# Reshaping a Helical Minibinder Against a Bacterial Thioesterase

The target is a bacterial protein of the thioesterase family: MIDAPLCLFRTRVPPEWVDYNGHMSESRYLEAVGDNSDAFFRLIGIDDAYRATGHSLYTVETHLRHLGEAAEGDRLRCTLQLLDHDTKRVHFFHRVVAEADDRLLATAEQMLVHVDIGAARSAPIPDAVREKLADIARAHAPLARPDGAGRSIGIPR

The starting design is a minibinder of 87 residues: SREYAQSLFDRLERLLRRGASPEEVYFEIALRISVQAEYLGMDPETARAFMKETIEYVLERLEELMSEEDREWLRRELEKVLEERAQ

Folding the sequences together gives this model.
Amino acid sequence: MIDAPLCLFRTRVPPEWVDYNGHMSESRYLEAVGDNSDAFFRLIGIDDAYRATGHSLYTVETHLRHLGEAAEGDRLRCTLQLLDHDTKRVHFFHRVVAEADDRLLATAEQMLVHVDIGAARSAPIPDAVREKLADIARAHAPLARPDGAGRSIGIPR
Amino acid sequence: SREYAQSLFDRLERLLRRGASPEEVYFEIALRISVQAEYLGMDPETARAFMKETIEYVLERLEELMSEEDREWLRRELEKVLEERAQ
Repeated sequence: MIDAPLCLFRTRVPPEWVDYNGHMSESRYLEAVGDNSDAFFRLIGIDDAYRATGHSLYTVETHLRHLGEAAEGDRLRCTLQLLDHDTKRVHFFHRVVAEADDRLLATAEQMLVHVDIGAARSAPIPDAVREKLADIARAHAPLARPDGAGRSIGIPR
Repeated sequence: SREYAQSLFDRLERLLRRGASPEEVYFEIALRISVQAEYLGMDPETARAFMKETIEYVLERLEELMSEEDREWLRRELEKVLEERAQ
């Protein structure tokens, strides 16, 4: 069955991801998010063969929150909750979690658009991929909306 | 906006340093600006202005990364994208 949320990527923090203080660099959280996204794309059929047809998902917006720190050797797991999708778009929410204590380290809310690269435009998601998204959406429907999803950044006035 | 155009340029610089062809640069620009305008719900006039400003911003900065010949080719091809938005 489909896990809710999905947990598609795990890693240990490698030496090249930490700064001179031994803490995971901010940019590496986006790298982990990217790896989790790549696993999700493969799960729904957007793999190398699919991309060879000239179609892909392009990220058009990311909202990243930094909530905790990780050190070299820490084990991380990444989850993905599908929030919404339509004929051309996918909206999902990543969590990066320290496995040792379930501490939430980062979140990334992303909007993606399906594209025809050769035509230089957005394109409808094929039915086969839409069916997989629909299955995941049904499995994720009972999940609570993630804290911080859809939040505007601003100074309260 | 200038922030979006700078972000696109940073991506183009990375592509060029990895050996991207002028054609690959063209597709990246055309695709990114078209999809962004659509995502933000821009009307045709606003979309054209956004795309034109973005193209001008990135072409100016590509002078140090691409030959004049390739930049002129790129400019001509991107002008066609702007003309298509006149429809």

The site spans a stretch of the target's strands, including Y58, V60, E61, M111, V113 and V115, together with nearby I117, A120, R121 and S122. Helical residues such as E31, D38 and R51 flank it.

The starting binder meets this surface with its second helix. Binder F27 rests on target G118, L31 and V35 cover nonpolar side chains, and R32 lies against target Y58. Binder E38 engages target K88 and S122, while Y39 lies over target V60, E61 and M111 and hydrogen-bonds to E61.

All structures and binding changes here are computed predictions, and none is measured. Each mutant is made from, and compared with, the baseline, meaning the best design so far. Swaps always refer to the binder.

## 1. L31A

Consider L31A, in the second helix, which is predicted to improve binding greatly. The leucine contacts target Y58, V115, I117, A120 and R121, whereas the alanine keeps only Y58, I117 and A120. Its neighbors make up the difference: binder V35 reaches target V115 and R121, and binder S34 settles on target A120, although binder R32 loses its hydrogen bond to the backbone of target T59. The smaller side chain probably lets the helix sit closer. This mutant becomes the baseline.

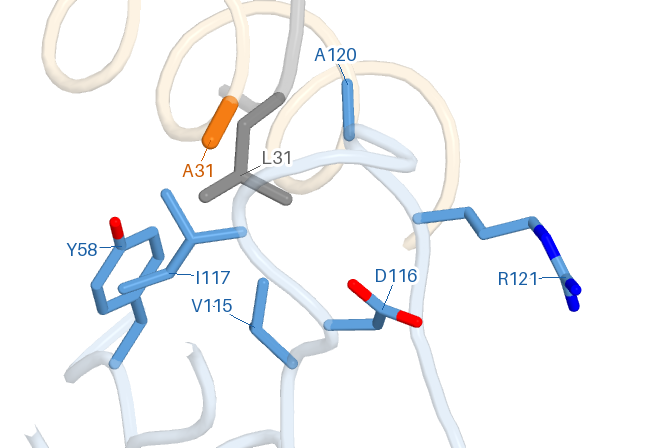
L31A beside target Y58, V115, I117, A120 and R121, with the old side chain gray, the new one orange and target residues blue. Here and below, any dashes link polar atoms that lie close in one sampled model; the text follows the consensus of the predictions, so the two can differ.

## 2. E64P

If E64P is made, binding is predicted to be comparable. The position lies in a loop, where the backbone restriction of proline is often tolerated, and neither residue makes lasting contact with the target. The baseline stands.

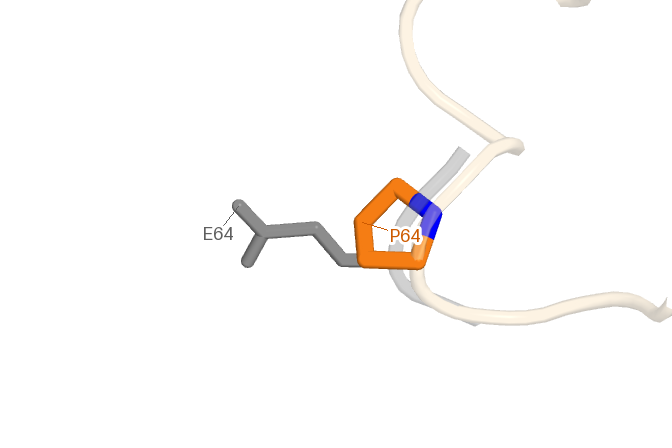
E64P, with no target residue near enough to draw.

## 3. A31M, S34A and V35I

With A31M, S34A and V35I installed in the second helix, the design is expected to be a far inferior binder. The methionine adds target V115 to its contacts and the isoleucine adds target S122. However, A34 only grazes target A120, and binder F27 leaves target G118. Extra bulk may prop the helix away from the surface, as leucine seemed to, but no single swap can be blamed. None is kept.

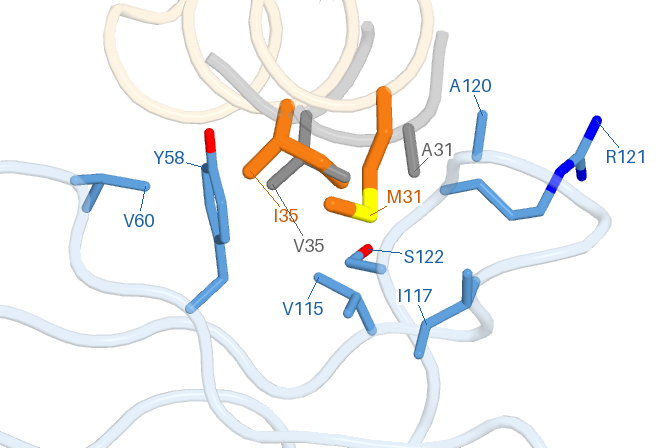
V35I and A31M near target Y58, V115, I117, R121 and S122.

## 4. E28H

With E28H in place, the model suggests weaker binding. The glutamate, in the second helix, brushes target Y58, and the histidine brushes both Y58 and I117. Farther along, binder E38 loses its hydrogen bond to the backbone of target S122. Replacing a flexible acid with a ring may shift the helix, though these faint contacts explain little. Glutamate stays.

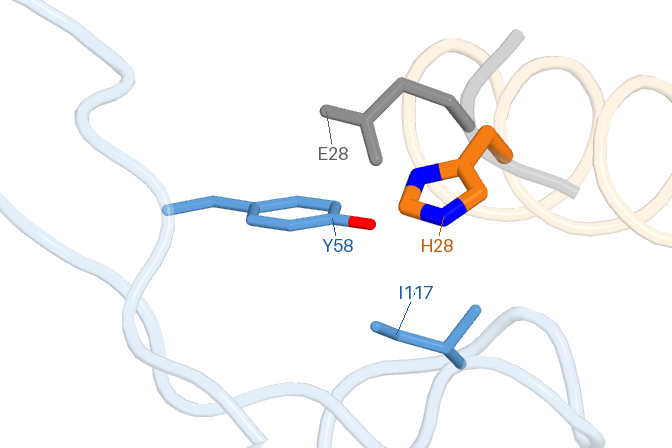
E28H next to target Y58 and I117.

## 5. D10F

Consider D10F, in the first helix, which is predicted to worsen binding. Neither residue holds a steady contact with the target, so the contacts do not account for the decline. In this pose, the swap trades a soluble acid for an oily ring with no partner on the target. The baseline is unchanged.

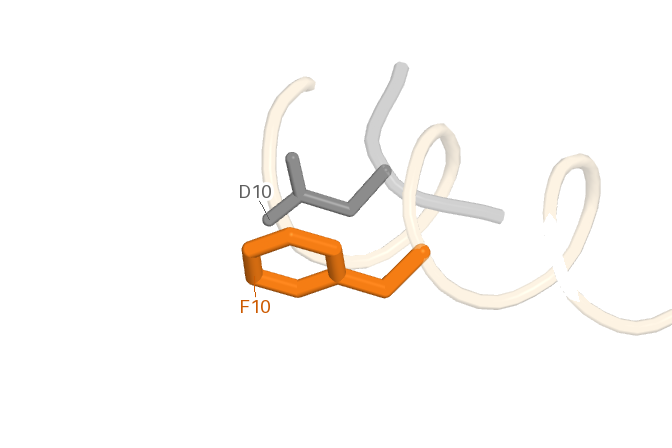
D10F, with no target residue within drawing range.

## 6. R32I and Y39M

If R32I and Y39M are made, predicted binding is much poorer, and the binder can no longer be placed reliably. In the baseline, the arginine lies on target Y58, while the tyrosine covers target V60, E61 and M111 and hydrogen-bonds to E61. Isoleucine is shorter than arginine and branched, and methionine has neither ring nor hydroxyl. Either change could undermine the second helix's hold, and both are discarded.

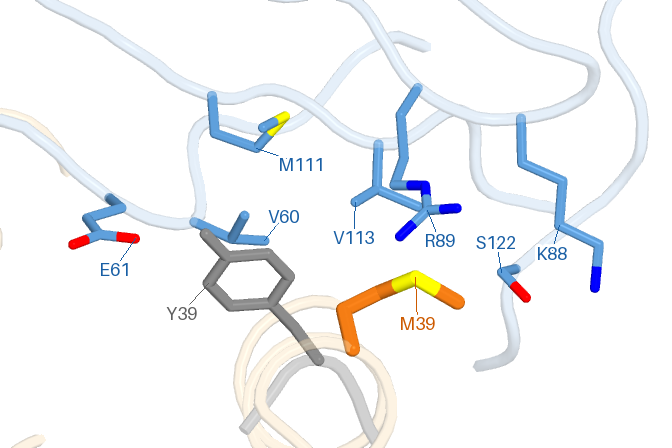
Y39M among target residues including V60, E61, M111 and V113.

## 7. A31K, S34L and E38P

With A31K, S34L and E38P installed, the design is modelled as a far weaker binder with no dependable pose. Lysine brings length and charge to the spot where alanine fits against target Y58, I117 and A120. Leucine adds bulk where serine meets target A120. Proline cannot make the glutamate's hydrogen bonds to target S122, and it tends to disrupt helices. Each is a plausible cause, and none is carried forward.

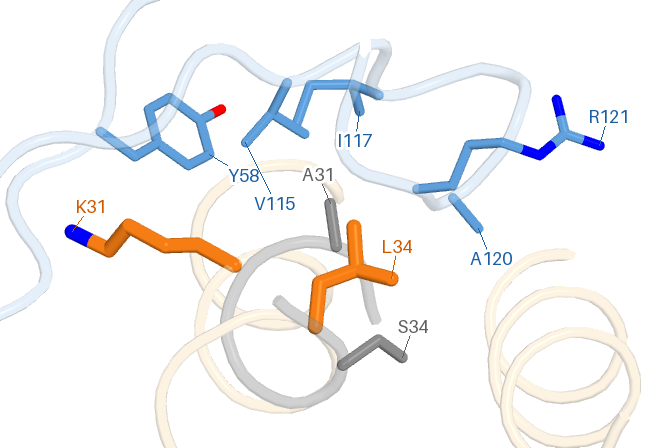
A31K and S34L near target Y58, V115, I117, A120 and R121.

## 8. R18K and A30V

With R18K and A30V in place, the prediction is for much stronger binding. Position 18, in the first helix, keeps its positive charge and has no steady target contact before or after. Valine 30, in the second helix, only skims target A120, as the alanine does, and binder F27 loses its contact with target G118. The contacts do not explain the gain, nor can it be assigned to either swap. Both enter the baseline.

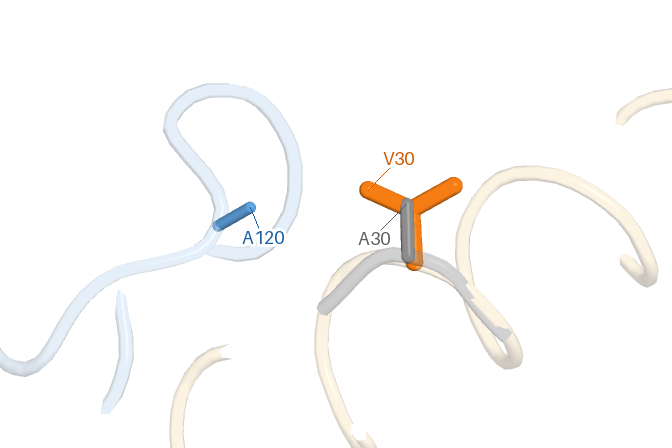
A30V beside target A120.

## 9. R32I, V35Y and E38N

Consider R32I, V35Y and E38N, which together are predicted to worsen binding sharply and leave the pose uncertain. Valine 35 fits among target V113, V115 and R121, where a tyrosine may be too large. Asparagine is shorter than glutamate and uncharged, so it may miss target S122. Isoleucine again replaces the arginine lying on target Y58, but it has never been tested alone. The baseline holds.

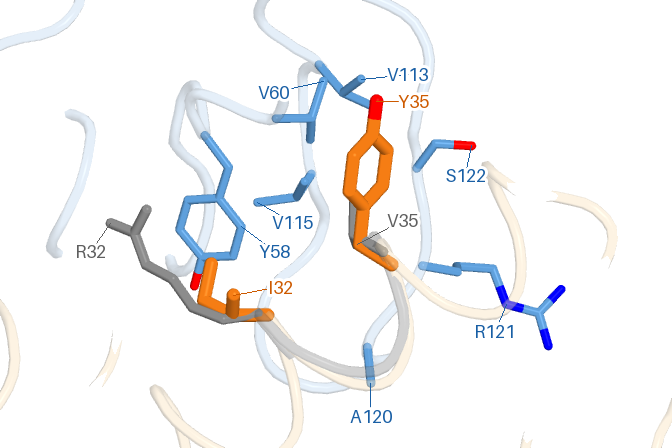
V35Y and R32I laid onto the earlier design's pose, near target Y58, V113, V115 and R121.

## 10. D10F, R32Y and S34G

If D10F, R32Y and S34G are made, binding is predicted to be better. The phenylalanine now nestles against target S27, L30 and E31, which the aspartate does not reach. The tyrosine takes over the arginine's contact with target Y58, and the glycine only grazes target A120. Binder R11 gains hydrogen bonds to target S56 and the backbone of L57, although it also approaches the like-charged target R51.

D10F alone was unfavorable on an earlier baseline, so its value seems to depend on context. The accompanying swaps may let the first helix lean onto the target. All three join the baseline.

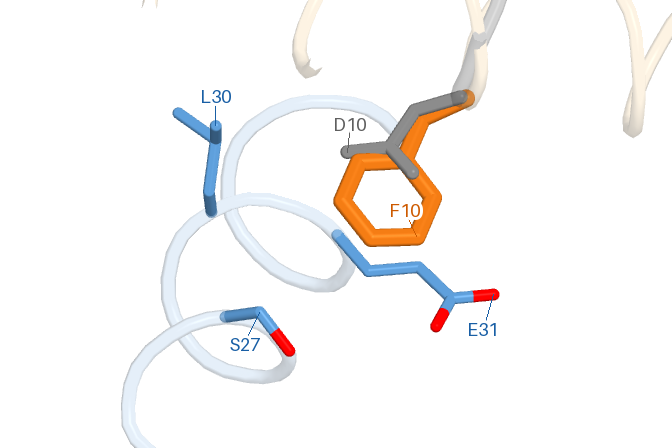
D10F against target S27, L30 and E31, with the old binder laid onto the new pose.

## 11. F27Q, E28H and E63R

With F27Q, E28H and E63R installed, the design is expected to be an inferior binder. Position 27 only brushes target I117 either way, and position 63, in the third helix, stays clear of the target. In this baseline, binder E28 forms a salt bridge with target R51 and a hydrogen bond to target Y58. Histidine keeps the hydrogen bond and leans on Y58, but loses the salt bridge.

Binder L15 and E24 also part from target R51, and binder K18 comes near its like charge. A new hydrogen bond from binder R14 to the backbone of target E31 apparently does not compensate. The swaps are dropped.

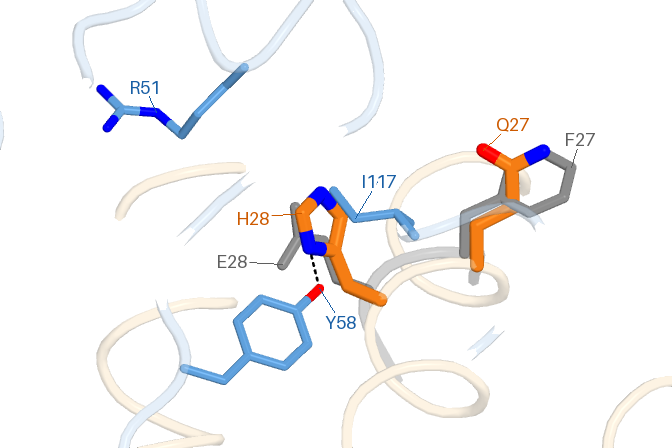
E28H and F27Q near target R51, Y58 and I117.

## 12. E28H and I55V

With E28H and I55V in place, computed binding is far weaker. Position 55, in the third helix, makes no steady target contact, though a smaller residue could alter the binder's own packing. The histidine again keeps the hydrogen bond to target Y58 and forfeits the salt bridge to target R51. Binder L15 and E24 again lose R51, and binder K18 replaces R11 as the like charge near it.

Every mutant containing E28H has fared worse, which suggests that glutamate suits this position, in this baseline probably through its charge. Neither swap is kept.

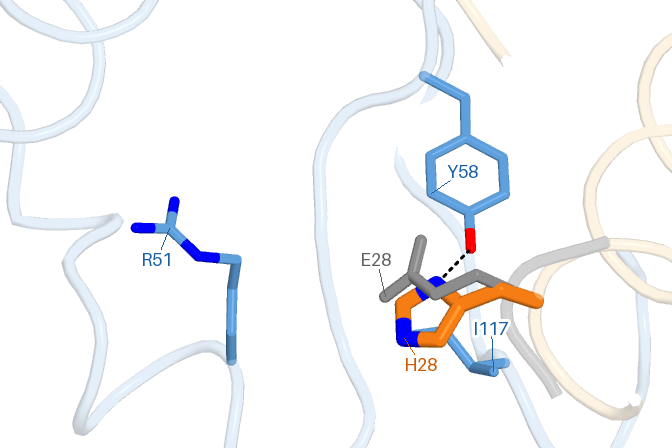
E28H beside target R51, Y58 and I117.

## 13. Y4H and T54L

Consider Y4H and T54L, which are predicted to leave binding about the same. The tyrosine, early in the first helix, skims target V60, and the histidine skims V60 and E61. Position 54, in the third helix, has no lasting contact with either residue in place. Little changes at the interface, and the baseline stays.

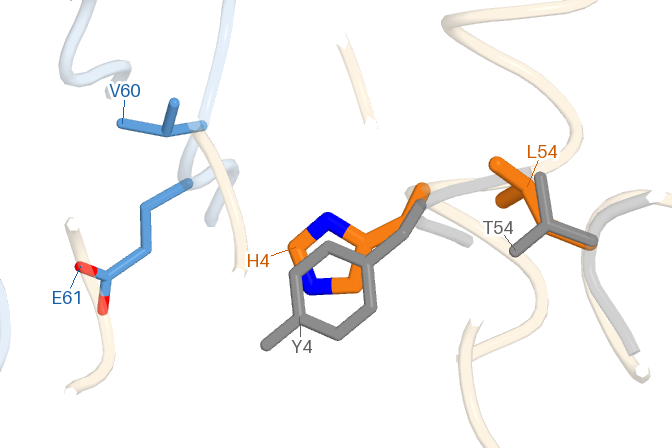
Y4H and T54L, with target V60 and E61.

## 14. Y4F, Y32R and E38S

If Y4F, Y32R and E38S are made, binding is expected to be much poorer. The phenylalanine loses a faint contact with target V60, while the restored arginine still lies on target Y58. Serine, much shorter than glutamate, gives up the hydrogen bonds to target S122.

Binder R11 leaves target S56, L57 and Y58 for a salt bridge with target D38, and binder V35 picks up target Y58. The loss of hydrogen bonds from both helices may explain the decline, but the swaps cannot be separated. None is retained.

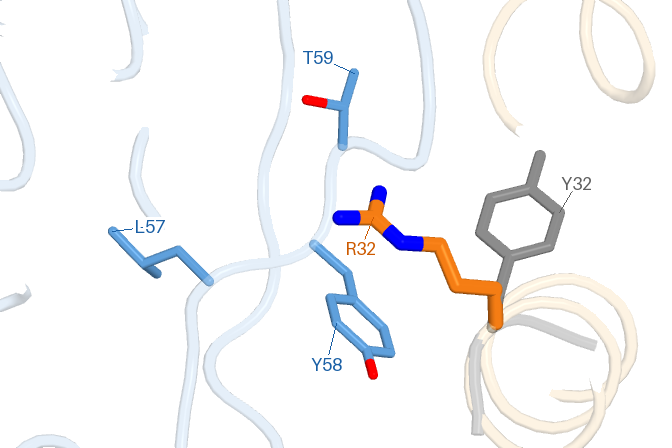
Y32R near target L57, Y58 and T59.

## 15. Y4H

With Y4H alone installed, the design is modelled as an equivalent binder. The histidine forms a hydrogen bond to the backbone of target V60, which the tyrosine only brushes. A hydrogen bond at the edge of an interface may merely replace one with water and so gain little. Tyrosine remains.

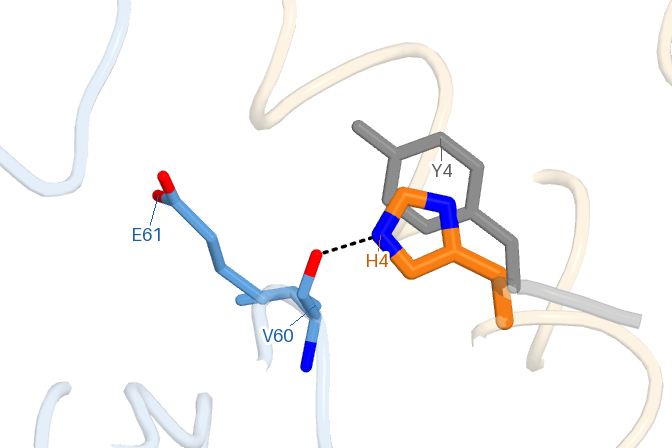
Y4H next to target V60 and E61.

## 16. D43S

With D43S in place, predicted binding is essentially unchanged. Both aspartate and serine suit a loop, and neither makes steady contact with the target from this one. The swap is not adopted.

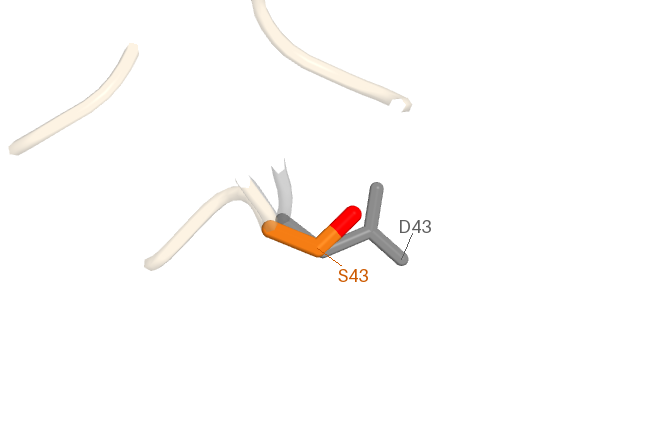
D43S, with no target residue close enough to show.

## The resulting design

The best design is mutant 10, which carries D10F, R18K, A30V, L31A, R32Y and S34G: SREYAQSLFFRLERLLRKGASPEEVYFEIVAYIGVQAEYLGMDPETARAFMKETIEYVLERLEELMSEEDREWLRRELEKVLEERAQ

It is predicted to bind far better than the starting design, and its modelled interface is confident. The second helix lies along the target's strands, while the first reaches the target's helical flank. There, binder R14 forms salt bridges with target D35 and D38, and binder K18 pairs with target D48. Some like charges remain close: binder R11, E13 and K18 lie near target R51, E31 and R42, respectively.

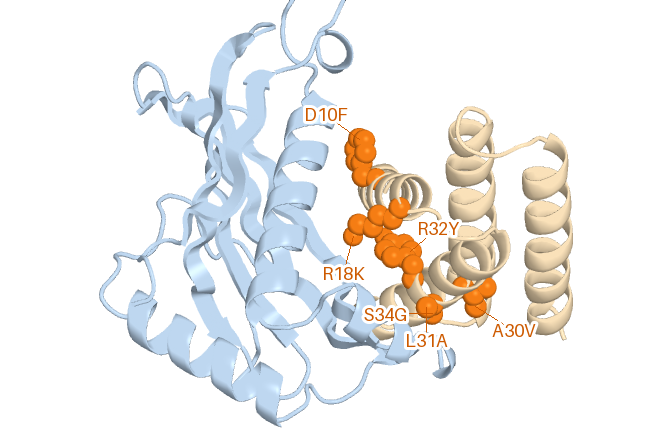
The final complex, with the target pale blue, the binder pale orange and side chains that differ from the start as orange spheres.

## What this target wants

The predictions favor a close-fitting second helix. Binder position 31 does best with a small side chain against target Y58, I117 and A120, the clearest lesson from a single swap. Valine 35 suits target V113, V115 and R121, and the preferred designs keep position 34 small. Tyrosines at 32 and 39 cover target Y58 and the patch around target V60, E61 and M111, although their separate contributions are untested.

The favored polar contacts come from glutamates at binder position 28, facing target R51 and Y58, and at position 38, reaching target S122. On the first helix, R11 hydrogen-bonds to the target's strand edge, and R14 and K18 meet target acids. Phenylalanine at 10 appears useful only when it can reach target S27, L30 and E31.

The predictions disfavor histidine at 28, as well as combinations that add bulk at 31, 34 or 35, put isoleucine at 32, or replace E38 or Y39. Y4H and the loop swaps at 43 and 64 make little predicted difference.